# Minibinder variants against a bifunctional NMN adenylyltransferase/ADP-ribose pyrophosphatase

The target is the Sphingobacteriaceae bifunctional nicotinamide mononucleotide adenylyltransferase/ADP-ribose pyrophosphatase, or possibly one domain of it.

Target sequence: MYSNFTVDCVILGFHEGELKVLLAERNEYPFKDWWALPGFFVDNDEEMEDAVKRILYENTGLKDVFMDQLHSFAGLKRHPKGRILTVAYYALVQLDNTKLKTKPVTNYMKQAKWFPVRNVPELAFDHKQILDLCLERLQRRLAYKPIAFELLPEKFTTHPATAGV

Starting binder sequence: NADAKAMRFLLDTSGLELSEADKELQKVLVKFLIILMALKQGGDEKVLRKELAKVKDKAIELRKNPDLSEEAKEVAKSVIDFISEFEENN

Modelled complex:
């Protein structure tokens, strides 16, 4: 049983000197035949981390990708079928022959393909805005602190960031 | 800082004709960013620290290459400094 909110994934990869984003071609309304970020509804009994992994795999065939949460988008008219919030995630992946040959394992997407970030087709929903926010934030670095600063132990306290994760 | 500079370099140089040295730095920067994201998400710290050390070594090697652009040298230095500080504080 699915919820009334979705996940959308900005998957960035670097290939042949170009930064590319993974898009999926929709096979159902609304926006049938449009390119979109990989995404779908979250199951009611599903943790977000599991939902993101499932949805990425279903849309693209990709596994074992570290995803980080980017932002929530809740515009009133962002989805034509009603009030639907999405939680956007992003990842950067190392591209090899396996990741280049993405393939949906679901019927609601026809195919998945890598596009240069500077030459993407028109995108469904608000997905162009999501992509643009992602690229802007990653260039500023100010959207997240370097992990090293977050992992530095307090000299007078326990080191939770180094607890074997 | 180093992560933002790395990402900016990748975006600014995307699709440009670059020396082979600058292309190799692009690959090093991608790996650097992926390792940082994995650390943030609780990946195996011992494994990821070994991978960072390899990234540092490769960046140092590339800075010795005369074909590496000045912009690439500056980004590589930022990455090296970040990793050295990270290693020193653990």

All structures and binding effects described here are predicted by computation rather than measured in the laboratory.

## 1. Mutant M7L/Q41E

Where M7L and Q41E are made, the binder's predicted affinity slips. In binder helix 1, L7 keeps methionine's contact with target L138 and adds L142. In helix 2, Q41 touches target F66 and hydrogen-bonds to D68, whereas E41 puts a negative charge beside that aspartate. Repulsion is a plausible cause, and the starting design remains the incumbent.

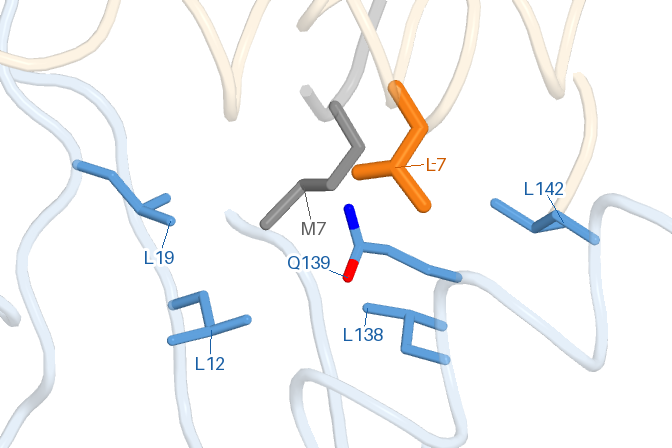
M7L near target L138 and L142, with the old side chain gray, the new one orange and target residues blue. Each close-up shows one of several predicted models, with close polar atoms joined by dashes; the text counts only contacts that most of the models share.

## 2. Mutant L10E/F82K

Following L10E and F82K, the binder is predicted to bind far less tightly. Both replacements put charges at nonpolar contacts: L10 rests against target F14, and F82, in helix 4, against target A148. The mutant has no reliable docked structure, and either change could be responsible.

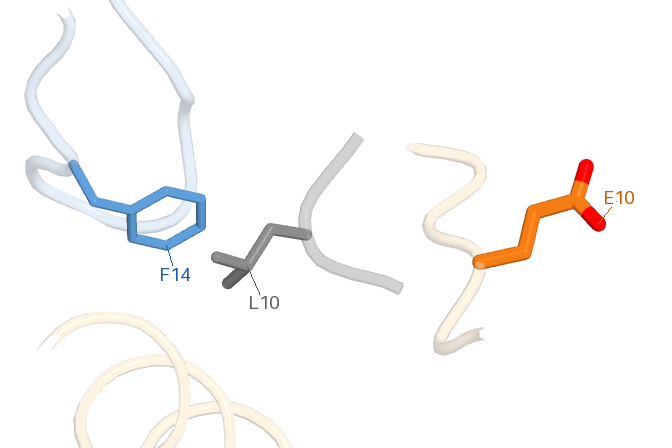
L10E beside target F14, with the mutant overlaid on the earlier pose.

## 3. Mutant S14W/G43M

S14W and G43M, placed in the incumbent, shift predicted binding very unfavorably. Binder loop residue S14 hydrogen-bonds to the backbone of target L19; tryptophan trades this for packing against E18, L19 and R118. M43 gains contact with target F66, but the binder moves and Q41 loses its bond to target D68. The added bulk may prevent proper seating.

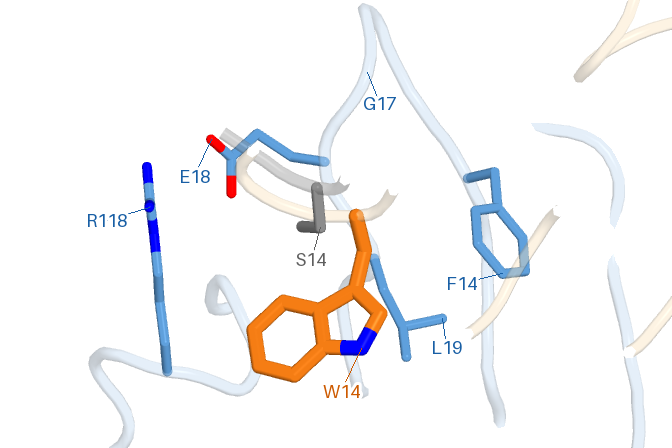
S14W among target E18, L19 and R118.

## 4. Mutant A4R/F86M

A4R with F86M weakens predicted binding. Whereas A4 only grazes the target, R4 lies against target R141 and L142 and hydrogen-bonds to the L142 backbone. However, M86 gives up phenylalanine's contact with target L151, the binder repositions, and the bond from Q41 to target D68 disappears. These losses apparently outweigh the gains.

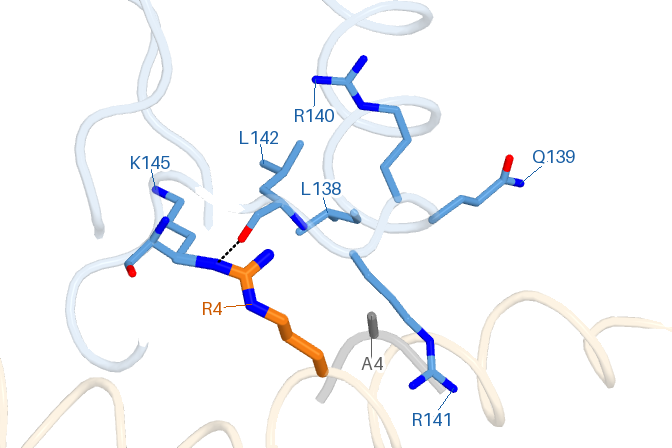
A4R near target R141 and L142.

## 5. Mutant A4K/F82L

The A4K/F82L variant probably binds the target worse. K4 finds no lasting partner, the smaller L82 loses the contact with target A148, and binder K40 no longer packs against target D68. Reduced packing may explain the decline, though neither replacement is tested alone.

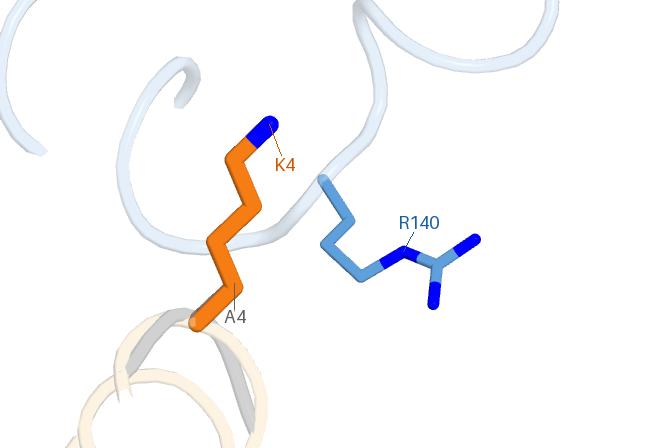
A4K near target R140, with the old binder overlaid on the new pose.

## 6. Mutant N1G

N1G is expected to leave binding essentially as is. The terminal asparagine only brushes target P146, and glycine makes no persistent contact, so little is at stake. The incumbent is kept.

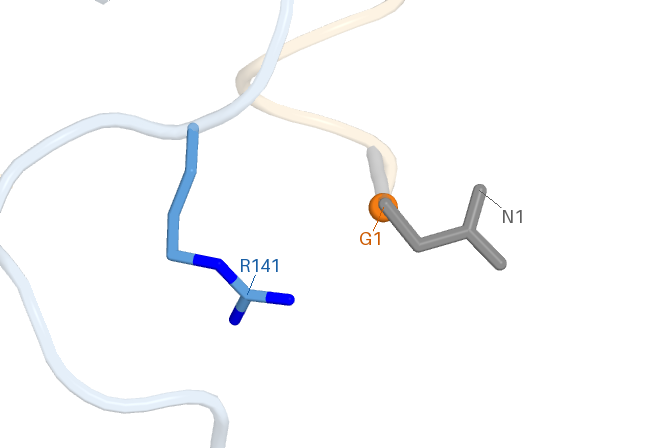
N1G near target R141.

## 7. Mutant L10F/K40N

Where L10F and K40N are made, predicted affinity falls sharply. F10 preserves leucine's contact with target F14. The shorter, neutral N40, however, scarcely reaches target D68, with which lysine forms a salt bridge. Losing that charge pair is the likelier cause, although a cost from the larger F10 cannot be excluded.

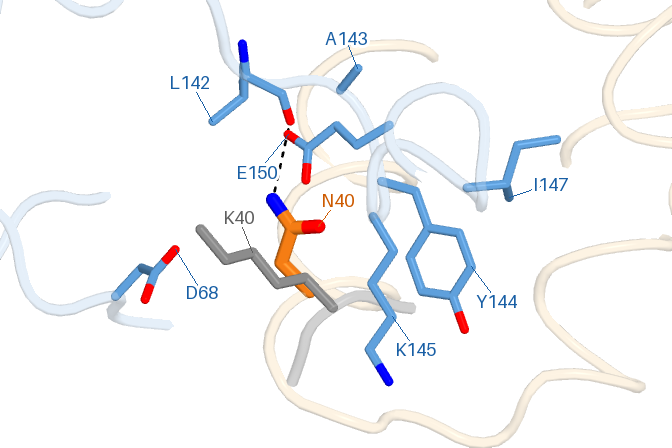
K40N near target D68, A143 and Y144.

## 8. Mutant L36M

Following L36M, the binder should bind about as tightly as the incumbent, which stays. In helix 2, L36 makes only glancing contact with target I147, and methionine has no stable partner, consistent with a peripheral position.

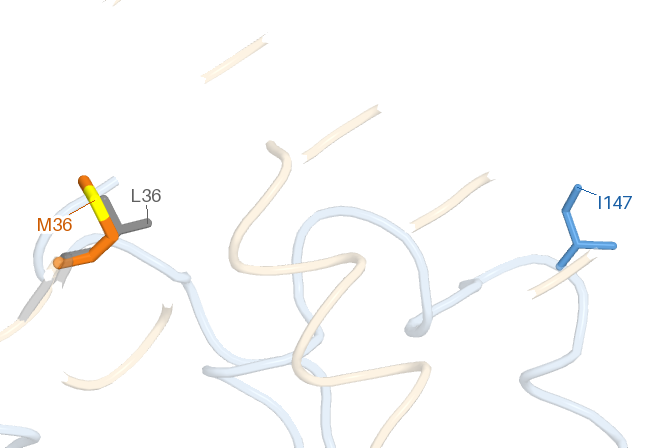
L36M near target I147.

## 9. Mutant K31S/N89Y

K31S and N89Y, introduced into the incumbent, leave predicted binding roughly where it was. S31 hydrogen-bonds to target Q94, which lysine hardly reaches, and position 89 exchanges contact with target L152 for P153. The new bond brings no evident net benefit, and neither replacement is retained.

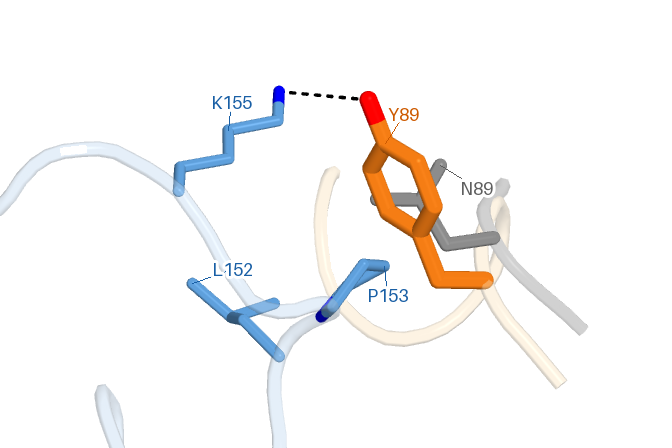
N89Y near target L152 and P153, with the old binder overlaid on the new pose.

## 10. Mutant M37Q/Q41N

M37Q with Q41N strengthens predicted binding. M37 lies against target Y90 and A91. With the binder repositioned, Q37 contacts target F66, D68 and A91, and hydrogen-bonds to D68 and the backbones of Y90 and L92. The shorter N41 keeps both the F66 contact and the D68 bond. Neutral amides appear to suit this mixture of carboxylate and strand backbone, though the credit cannot be divided. This mutant becomes the incumbent.

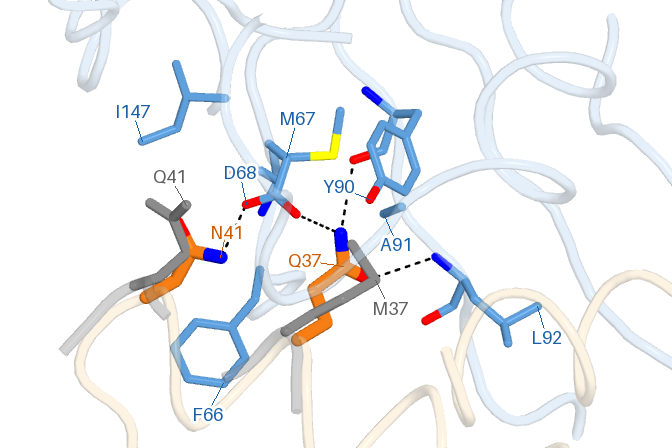
M37Q and Q41N with target F66, D68, Y90, A91 and L92.

## 11. Mutant L11D

The L11D variant probably binds the target far worse. L11, in helix 1, nestles against target L19, L135 and Q139, while its backbone hydrogen-bonds to R118. With aspartate, no dependable binding mode emerges. A short, charged side chain is presumably costly to bury among leucines, even with an arginine nearby.

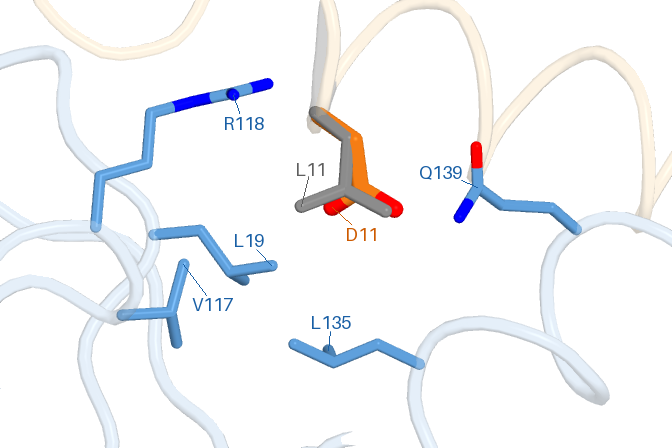
L11D among target L19, R118, L135 and Q139, with the mutant overlaid on the earlier pose.

## 12. Mutant N41V/G42W

N41V with G42W is expected to weaken binding. Valine cannot reproduce asparagine's hydrogen bond to target D68 and loses its contact with F66. W42 now lies against F66, but binder Q37 loses both its own F66 contact and its D68 bond. The added aromatic packing seems not to compensate for the disrupted polar network.

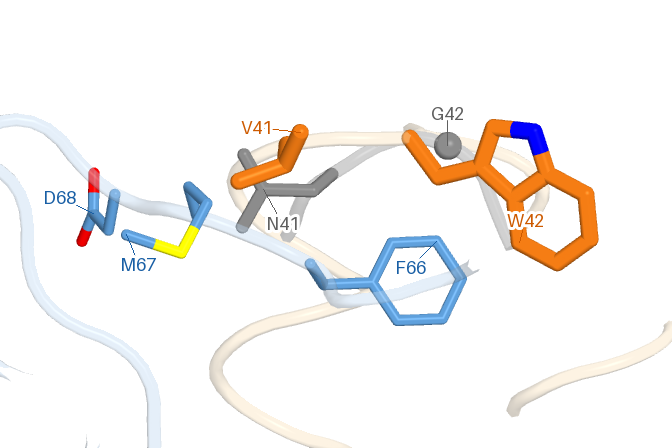
N41V and G42W beside target F66, M67 and D68.

## 13. Mutant M7F/K23R

Where M7F and K23R are made, predicted affinity climbs. M7 contacts target L138, whereas F7 spreads across L12, L19, L135, L138 and Q139. The binder shifts, bringing its A4 against target R141. Neither residue at position 23 engages the target consistently, so the ring filling a leucine-rich pocket is the likely, though not isolated, source of the gain. Both replacements enter the incumbent.

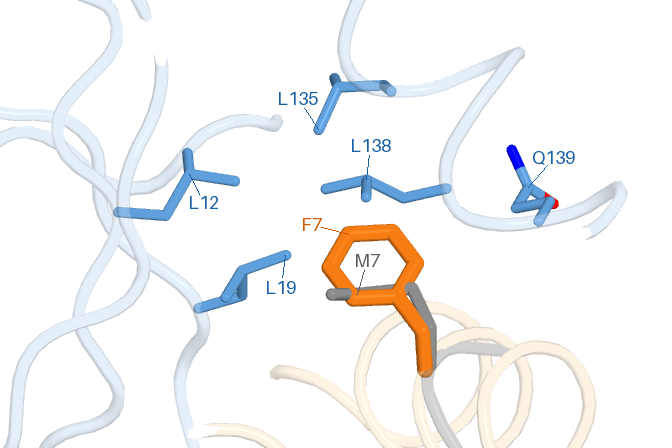
M7F among target L12, L19, L135, L138 and Q139, with the old binder overlaid on the new pose.

## 14. Mutant I34V

Following I34V, the binder is predicted to bind about as tightly as the incumbent. Valine, also β-branched, keeps isoleucine's contacts with the target strand at L92, V93 and Q94, suggesting that the extra carbon is dispensable. I34 stays.

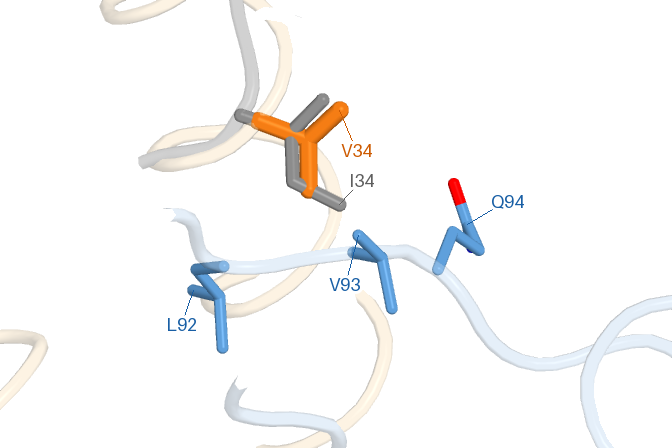
I34V against target L92, V93 and Q94.

## 15. Mutant N1Q/N89Q

N1Q and N89Q, placed in the incumbent, leave modelled binding about where it was. N1 merely skims target R141, N89 has no regular partner in this pose, and neither longer amide finds one. Neither is adopted.

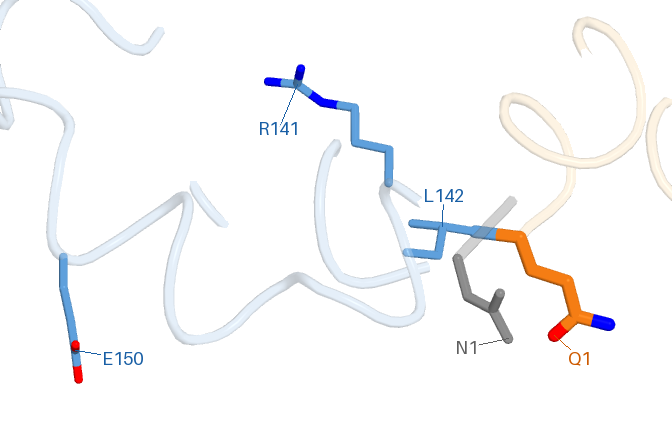
N1Q near target R141, L142 and E150.

## 16. Mutant Q37L

Q37L leaves predicted binding largely unchanged. Leucine forfeits glutamine's hydrogen bonds but packs against target F66, D68, Y90 and A91. The binder shifts, and its N41 now touches D68 without bonding to it. These bonds are therefore apparently not essential, perhaps because nonpolar packing substitutes for them. The incumbent keeps Q37.

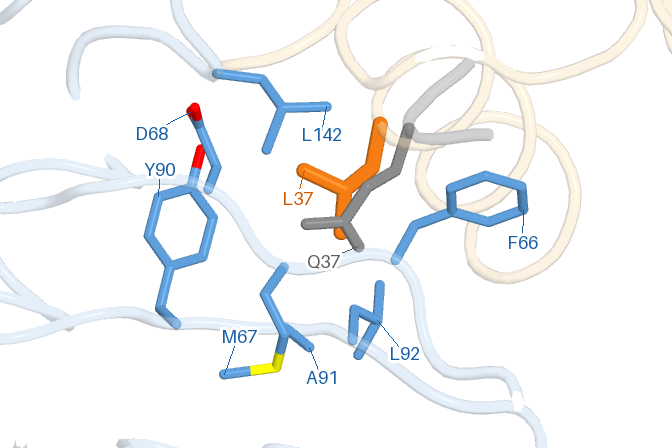
Q37L among target F66, D68, Y90 and A91.

## 17. Mutant S14T

The S14T variant probably binds the target about equally. Threonine keeps a hydroxyl and the hydrogen bond to the target L19 backbone. It and binder L11 also gain contact with target R118, without evident advantage, so S14 remains.

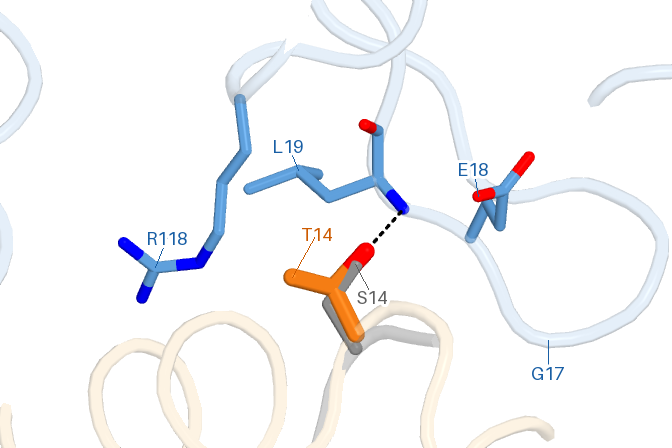
S14T beside target L19 and R118.

## 18. Mutant V30F

V30F is expected to improve binding. In helix 2, V30 contacts target F14, while phenylalanine extends over G13, F14 and L92. The large ring probably covers nonpolar strand surface that valine leaves open. This mutant becomes the incumbent.

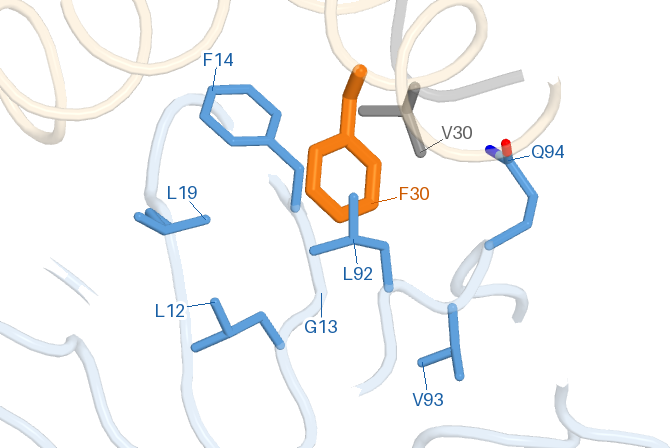
V30F against target G13, F14 and L92.

## Final design and interface preferences

The best design carries M7F, K23R, V30F, M37Q and Q41N. It has a confidently modelled interface and is predicted to bind far better than the starting design.

Final binder sequence: NADAKAFRFLLDTSGLELSEADRELQKVLFKFLIILQALKNGGDEKVLRKELAKVKDKAIELRKNPDLSEEAKEVAKSVIDFISEFEENN

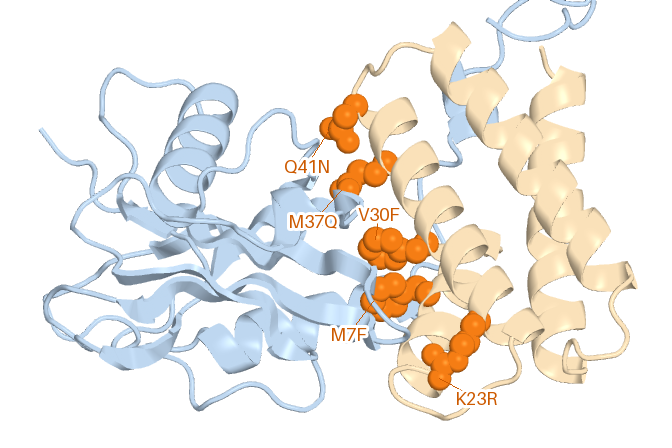
The final complex, with the target pale blue, the binder pale orange and the replaced side chains as orange spheres.

The predictions favor a nonpolar core supplied by binder helices 1 and 2. F7 and L11 occupy the leucine-rich surface around target L19, L10 and F30 meet target F14, and L33 and I34 cover target L92. Aromatic rings suit positions 7 and 30, and position 34 accepts valine. In the connecting loop, position 14 favors a small hydroxyl residue that can bond to the target backbone.

Around target F66 and D68, the predictions favor lysine at binder position 40, a neutral amide at 41, and glutamine or leucine at 37. Binder F82 and F86, which finally contact target Y144 and I147, appear worth keeping, although each is replaced only alongside another change. Positions 1, 36 and 89 seem tolerant.

The clearest thing to avoid is an acidic residue at position 11. Paired replacements also argue against acids at 10 and 41, loss of the charge at 40, and bulky side chains at loop positions 14, 42 and 43.